The target is an HTH LuxR-type domain-containing protein from Azonexaceae, and the sequence shown may be just one domain of it. Its binding site combines a stretch of strands, rich in nonpolar side chains, with helices and loops that carry several arginines.

Target sequence: MAAFLVSPSGRILDIDERSAAFLRAGGVLEIRHNQIRAATPEFNDMLLKAIERAALGSKAETLICQGNAPRQTRYTLLLEPSLHGAQPSQGQSQNVACLVFPLGRRRIASARQLMSMFGLSAAEARLARALCHGETLEEFASAQGVKIPTVKTQLRAVFAKTQTDRQVTLVALISGIPPLR

The starting design is a helical minibinder of 72 residues: QKLTVKFLIMLFGRAILRFARDPSSEQDKEIAINIREDAAEMWEEHPEEFSDEDKRRFREADRRLDRLIERQ

All structures and binding outcomes here come from computation, not measurement. Each round edits the incumbent, the best design so far, and is compared with it.

Round 1 makes L3→Y and N34→M. Binder L3, in helix 1, rests against target D14, and binder N34, in helix 2, against target F101. Is this variant affinity-enhancing, affinity-reducing or neutral?

Prediction: Neutral, so the incumbent stays. Y3 adds target H84 to the D14 contact, and M34 still meets F101. The binder shifts, however, and its T4 loses a hydrogen bond to target D16, so gains and losses may cancel.

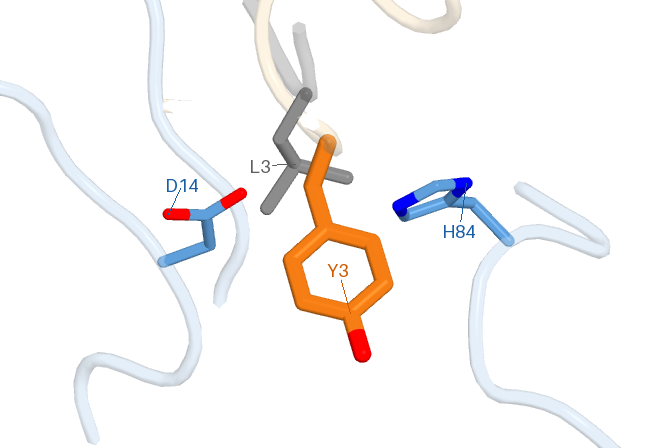
L3→Y near target D14 and H84, with the old side chain gray, the new one orange and target residues blue. Dashes in these pictures mark polar contacts in a single prediction; the text counts only contacts that most of the models share.

Round 2 makes R18→H, I31→L and E44→P. Binder R18 forms a salt bridge with target E80, I31 touches target F101, and E44 hydrogen-bonds to the backbone of target R112. Do these edits weaken or strengthen binding?

Prediction: Neither; it holds steady, and the edits are dropped. In a shifted pose, H18 lies against target A60, T62 and L78, L31 moves to target T76 and L103, and P44 has no lasting partner. New packing plausibly offsets the lost polar bonds.

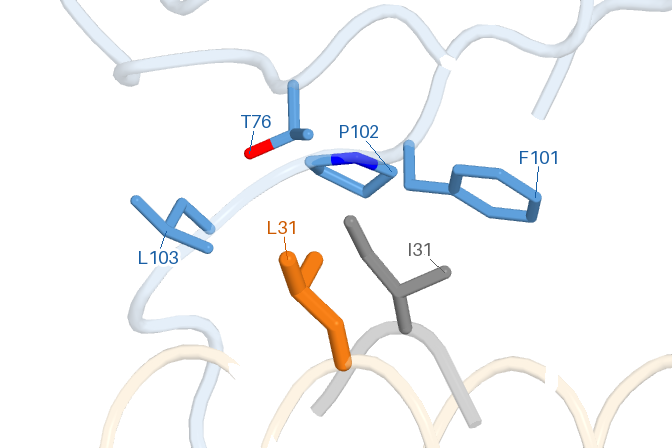
I31→L near target T76, F101 and L103, with the old binder laid onto the new pose.

Round 3 makes L3→M and E45→H. Binder L3 contacts target D14, and E45, in helix 2, leans on target R126. Is binding better or worse than the incumbent's?

Prediction: About equal, and nothing is kept. M3 touches target D14 and H84 and bonds to D14 through its backbone, while H45 hydrogen-bonds to R126. These extra contacts bring no clear benefit.

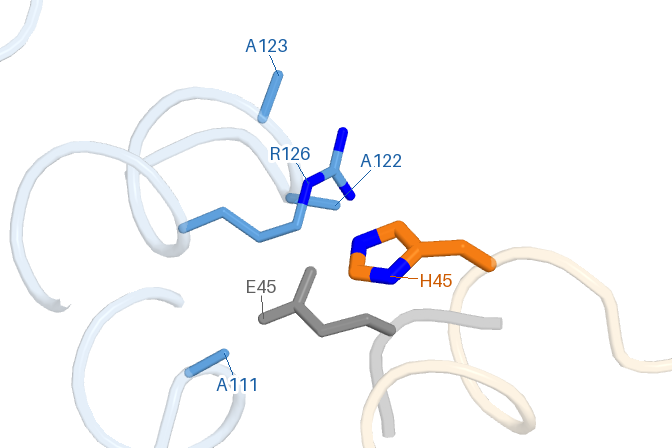
E45→H beside target A122, A123 and R126.

Round 4 makes F7→M. Binder F7, in helix 1, sits against target L5 and A97. Does the edit enhance affinity, reduce it or leave it alone?

Prediction: Affinity-enhancing, and M7 joins the incumbent. The pose shifts, and methionine reaches target A3 and F4 as well as both earlier partners. A flexible nonpolar chain probably follows this strand surface better than a rigid ring.

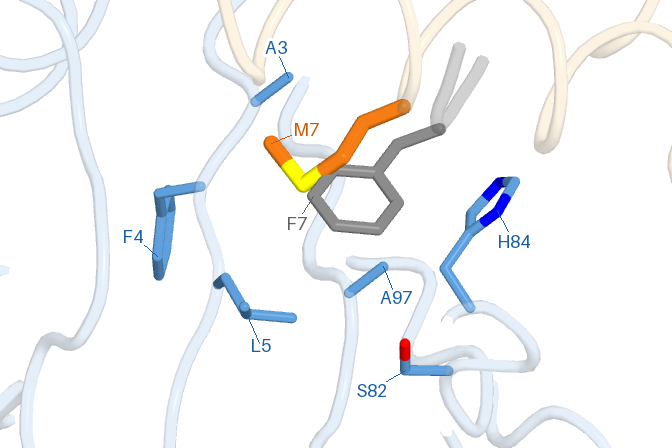
F7→M among target A3, F4, L5 and A97.

Round 5 makes N34→G, removing the binder side chain that lies against target F101. Does binding weaken or strengthen?

Prediction: Neither, so N34 stays for now. Glycine only grazes F101, but the binder shifts, bringing its L8 against target M1 and L99 and its E37 into a salt bridge with target R107. The asparagine's contact seems dispensable.

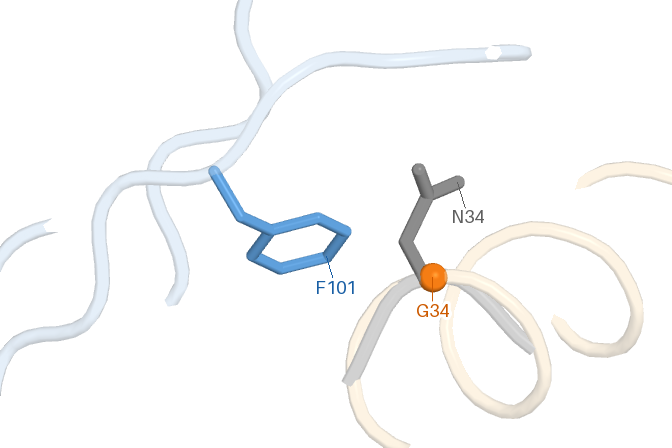
N34→G beside target F101, with the old binder laid onto the new pose.

Round 6 makes L11→F and I33→E. Binder L11, in helix 1, contacts target E80 and L99, while I33, in helix 2, just brushes target R107. Does the pair leave binding better or worse?

Prediction: Better, and both edits carry forward. F11 spreads across target L78, E80, A97, C98 and L99, whereas E33 has no stable target contact. Fuller coverage of the strands by the ring is a plausible reason, though neither edit is tested alone.

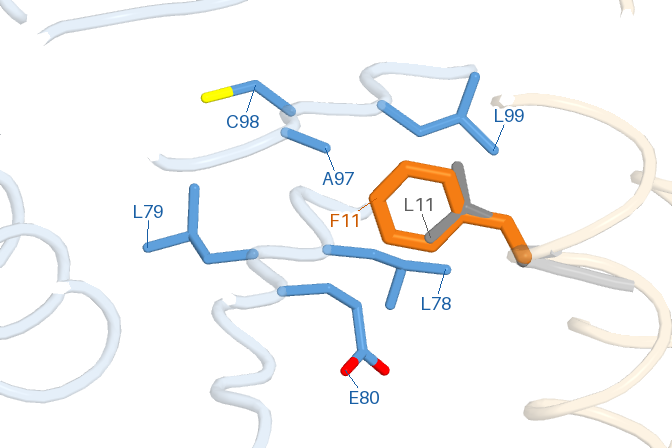
L11→F against target L78, E80, A97, C98 and L99, with the old binder laid onto the new pose.

Round 7 makes M7→Q and I35→F. Binder M7 nestles against target A3, F4 and A97, and I35, in helix 2, against target L99 and F101. Is the variant affinity-enhancing, affinity-reducing or neutral?

Prediction: Strongly affinity-reducing, and it is discarded. No reliable binding arrangement emerges, so there are no new contacts to read. Added polarity at one nonpolar spot or added bulk at the other could be responsible.

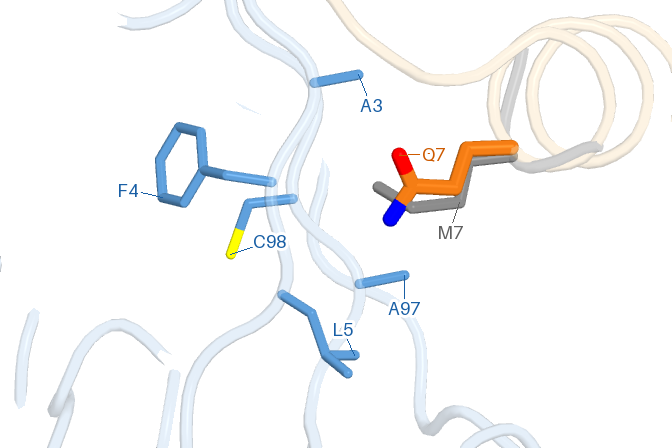
M7→Q near target A3, F4 and A97, with the variant laid onto the earlier design's pose.

Round 8 makes I31→E. Binder I31, in helix 2, lies against the ring of target F101. Does this weaken or strengthen binding?

Prediction: It weakens it, so I31 remains. E31 touches target L78 instead, and binder I35 loses target L99. Leucine was tolerated here in round 2, alongside other edits, which suggests that the trouble is a charge on a nonpolar surface.

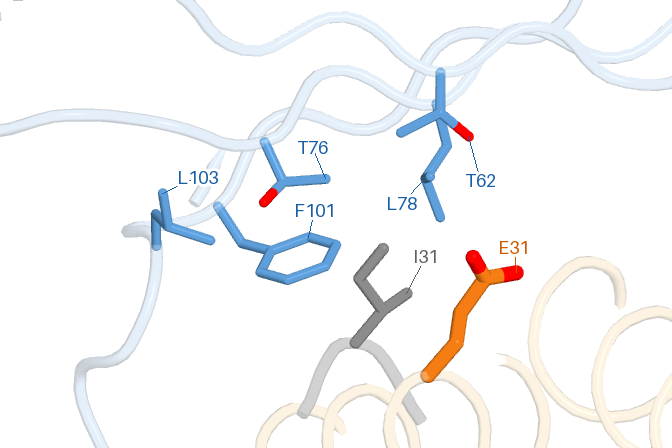
I31→E near target L78 and F101.

Round 9 makes Q1→S, R14→K and E41→T. Binder Q1, at the chain's tip, and E41, in helix 2, have no consistent partners in the incumbent, while R14, in helix 1, forms a salt bridge with target E80. Is binding better or worse afterward?

Prediction: Better, and all three are adopted. S1 hydrogen-bonds to target D16 through both backbone and side chain, K14 preserves the E80 bridge, and T41 remains unengaged. Anchoring the tip may help, but the gain belongs to the set.

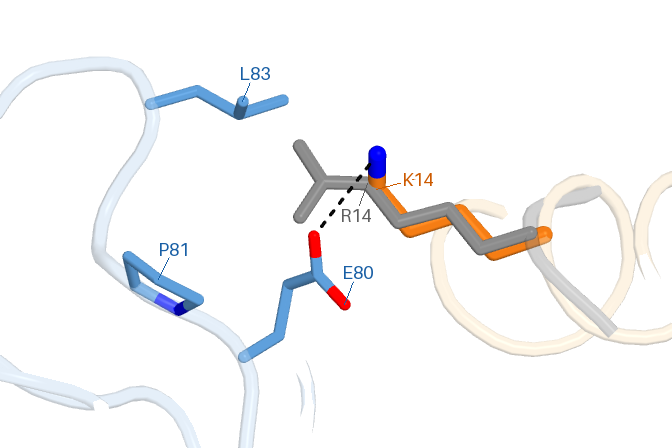
R14→K beside target E80, P81 and L83.

Round 10 makes M7→Q on its own. Binder M7 now touches target A3, F4, A97 and C98. Is the edit affinity-enhancing, affinity-reducing or neutral?

Prediction: Affinity-reducing, so M7 stays. Q7 hydrogen-bonds to the backbone of F4 and keeps A97, but lets go of A3 and C98. Glutamine is about as long and flexible as methionine, so nonpolar character apparently matters as well as fit.

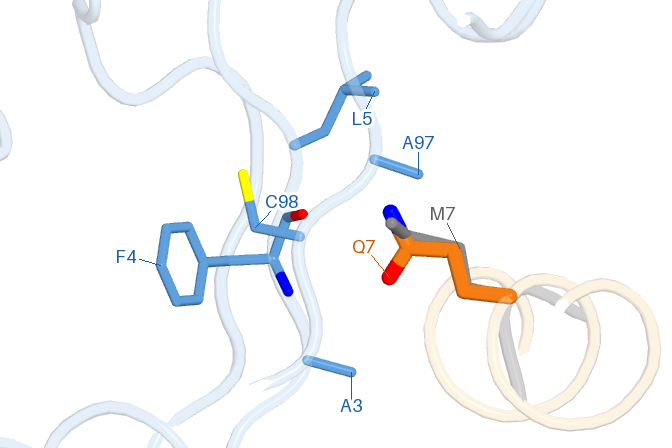
M7→Q among target A3, F4, A97 and C98.

Round 11 makes E30→Y and E44→D, both in helix 2. Binder E30 touches target L103 and hydrogen-bonds to the backbone of G104, while E44 hydrogen-bonds to target S110. Does binding weaken or strengthen?

Prediction: It weakens, and neither edit is kept. Y30 contacts target L103 and G104 and bonds to the backbones of P102 and G104. D44 scarcely reaches target R112, and binder E49 loses its salt bridge to target R18. Giving up an acid near target arginines, or shortening another, might outweigh the tyrosine's contacts.

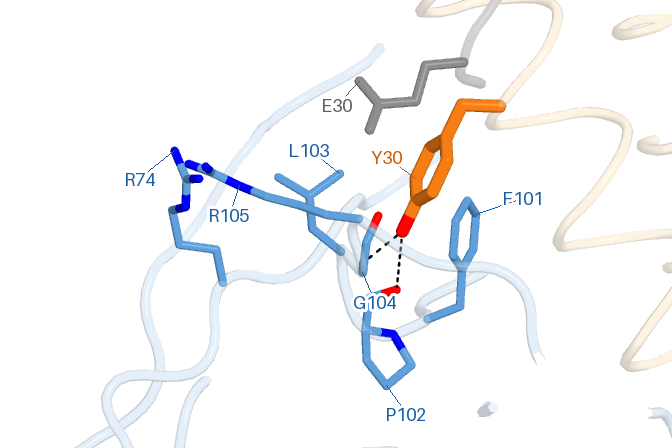
E30→Y near target R74, P102, L103 and G104.

Round 12 returns to N34→G, with the edits of rounds 6 and 9 now in place. Binder N34 still rests on target F101. Does this leave binding better or worse?

Prediction: Better, and G34 enters the incumbent. Glycine again makes little contact with F101, but binder E44 engages target R112 and binder D66, in helix 3, meets target R181. Removing the side chain may let this version settle more favorably. The contrast with round 5 shows that an edit's predicted effect can depend on the rest of the design.

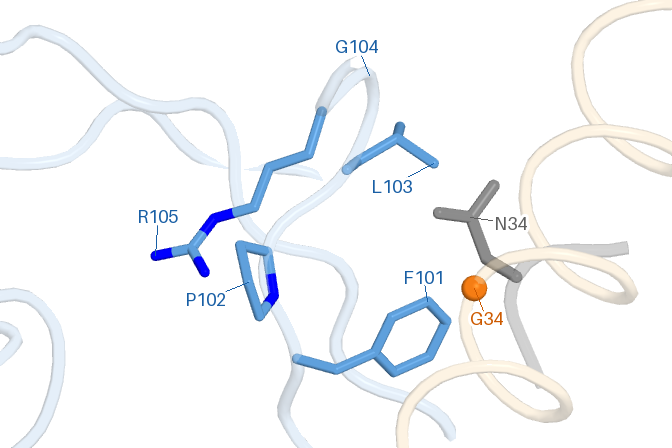
N34→G beside target F101 and the loop from P102 to R105.

Round 13 makes I35→F alone. Binder I35 fits against target L99 and F101. Does the edit enhance affinity, reduce it or leave it alone?

Prediction: Sharply affinity-reducing, so I35 stays. The model finds no dependable way to seat the binder. Both side chains are nonpolar, so the ring's size or shape is the likely problem, and it could account for much of the loss in round 7.

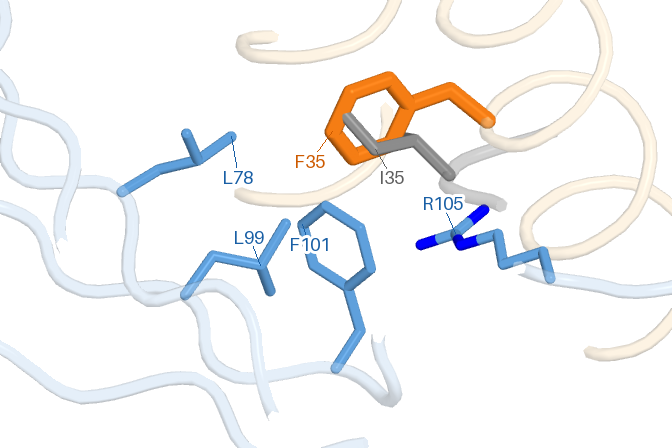
I35→F near target L78, L99 and F101.

Round 14 makes E44→D alone. Binder E44 touches target A111 and holds target R112 by a salt bridge and a bond to its backbone. Does this weaken or strengthen binding?

Prediction: Neither, and E44 is retained. The shorter D44 only skims target S110, A111 and R112, and binder E45 loses its bridge to target R126. These polar links may be worth little, as water competes for them. That casts some suspicion on E30→Y in round 11, although the incumbent differed then.

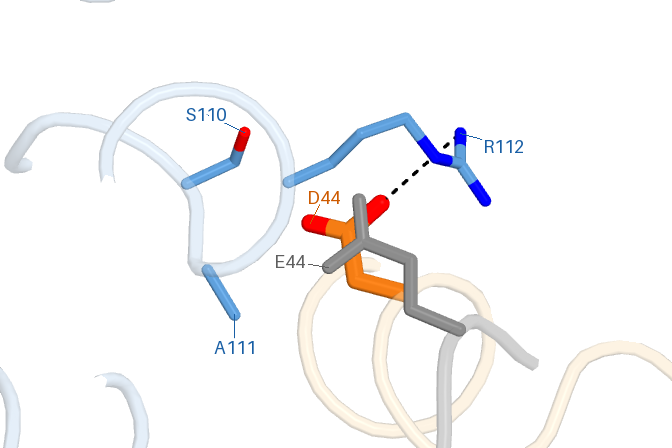
E44→D beside target S110, A111 and R112.

Round 15 makes T41→D, E44→D and I69→L. Binder T41 grazes target R129, E44 grips target R112, and I69, in helix 3, has no regular target contact. Is binding better or worse?

Prediction: About equal, leaving the incumbent in place. D41 gains a salt bridge to R129, D44 largely releases R112, and L69 stays unengaged. Rearranging charge pairs in this region seems to change little.

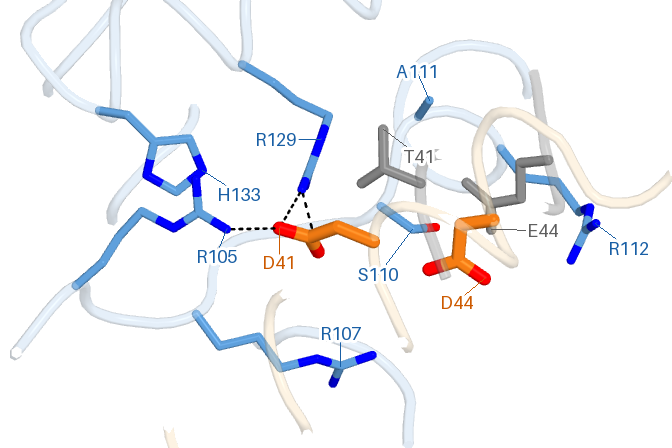
E44→D and T41→D near target S110, R112 and R129.

Round 16 makes K14→L, Q27→V and I35→F. Binder K14 pairs with target E80, Q27, in helix 2, touches target I64, and I35 contacts target L99 and F101. Is the variant affinity-enhancing, affinity-reducing or neutral?

Prediction: Heavily affinity-reducing, and it is set aside. No trustworthy pose is found. I35→F does this by itself in round 13, so the effects of the other two edits cannot be judged.

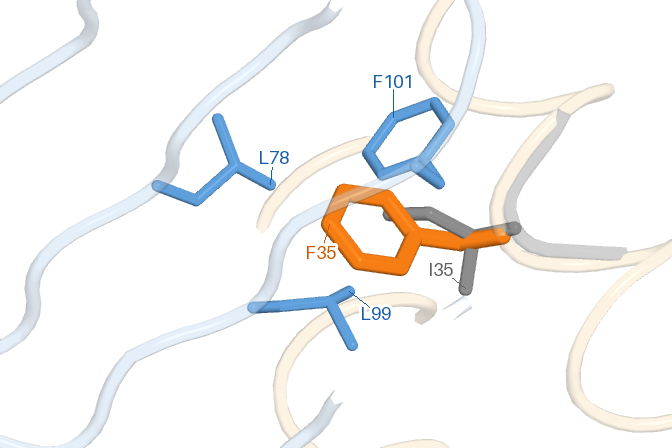
I35→F near target L78, L99 and F101, with the variant laid onto the earlier design's pose.

The best design overall comes from round 12 and carries Q1→S, F7→M, L11→F, R14→K, I33→E, N34→G and E41→T. It has a confidently modelled interface and is predicted to bind far better than the start.

Final sequence: SKLTVKMLIMFFGKAILRFARDPSSEQDKEIAEGIREDAATMWEEHPEEFSDEDKRRFREADRRLDRLIERQ

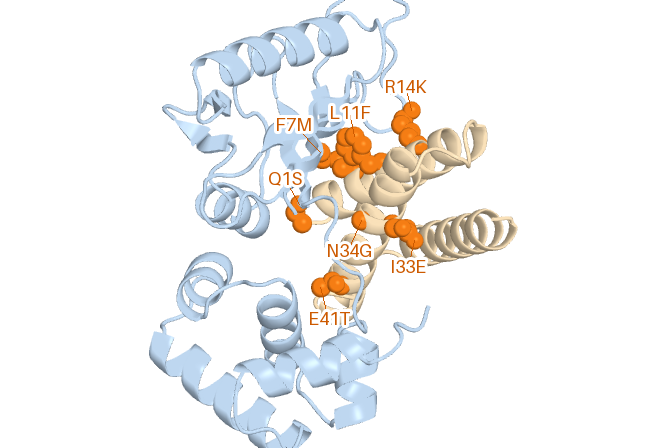
The final complex, with the target pale blue, the binder pale orange and side chains that differ from the start as orange spheres.

Above all, the predictions favor well-fitted nonpolar side chains on the target's strands. Binder position 7 suits methionine, against target A3, F4, A97 and C98. The best design places phenylalanine at 11, over target L78 and L99, and isoleucines at 31 and 35, around target F101. Glycine at 34 helps once the other adopted edits are present.

Around this core, the favored design sets binder S1 and T4 against target D16, a positive side chain at 14 against target E80, and acids at 30, 37, 44, 45, 49 and 66 against target arginines. Individual charge pairs can be negotiable, as position 44 shows. The predictions argue against glutamine at 7, glutamate at 31 and, most strongly, phenylalanine at 35.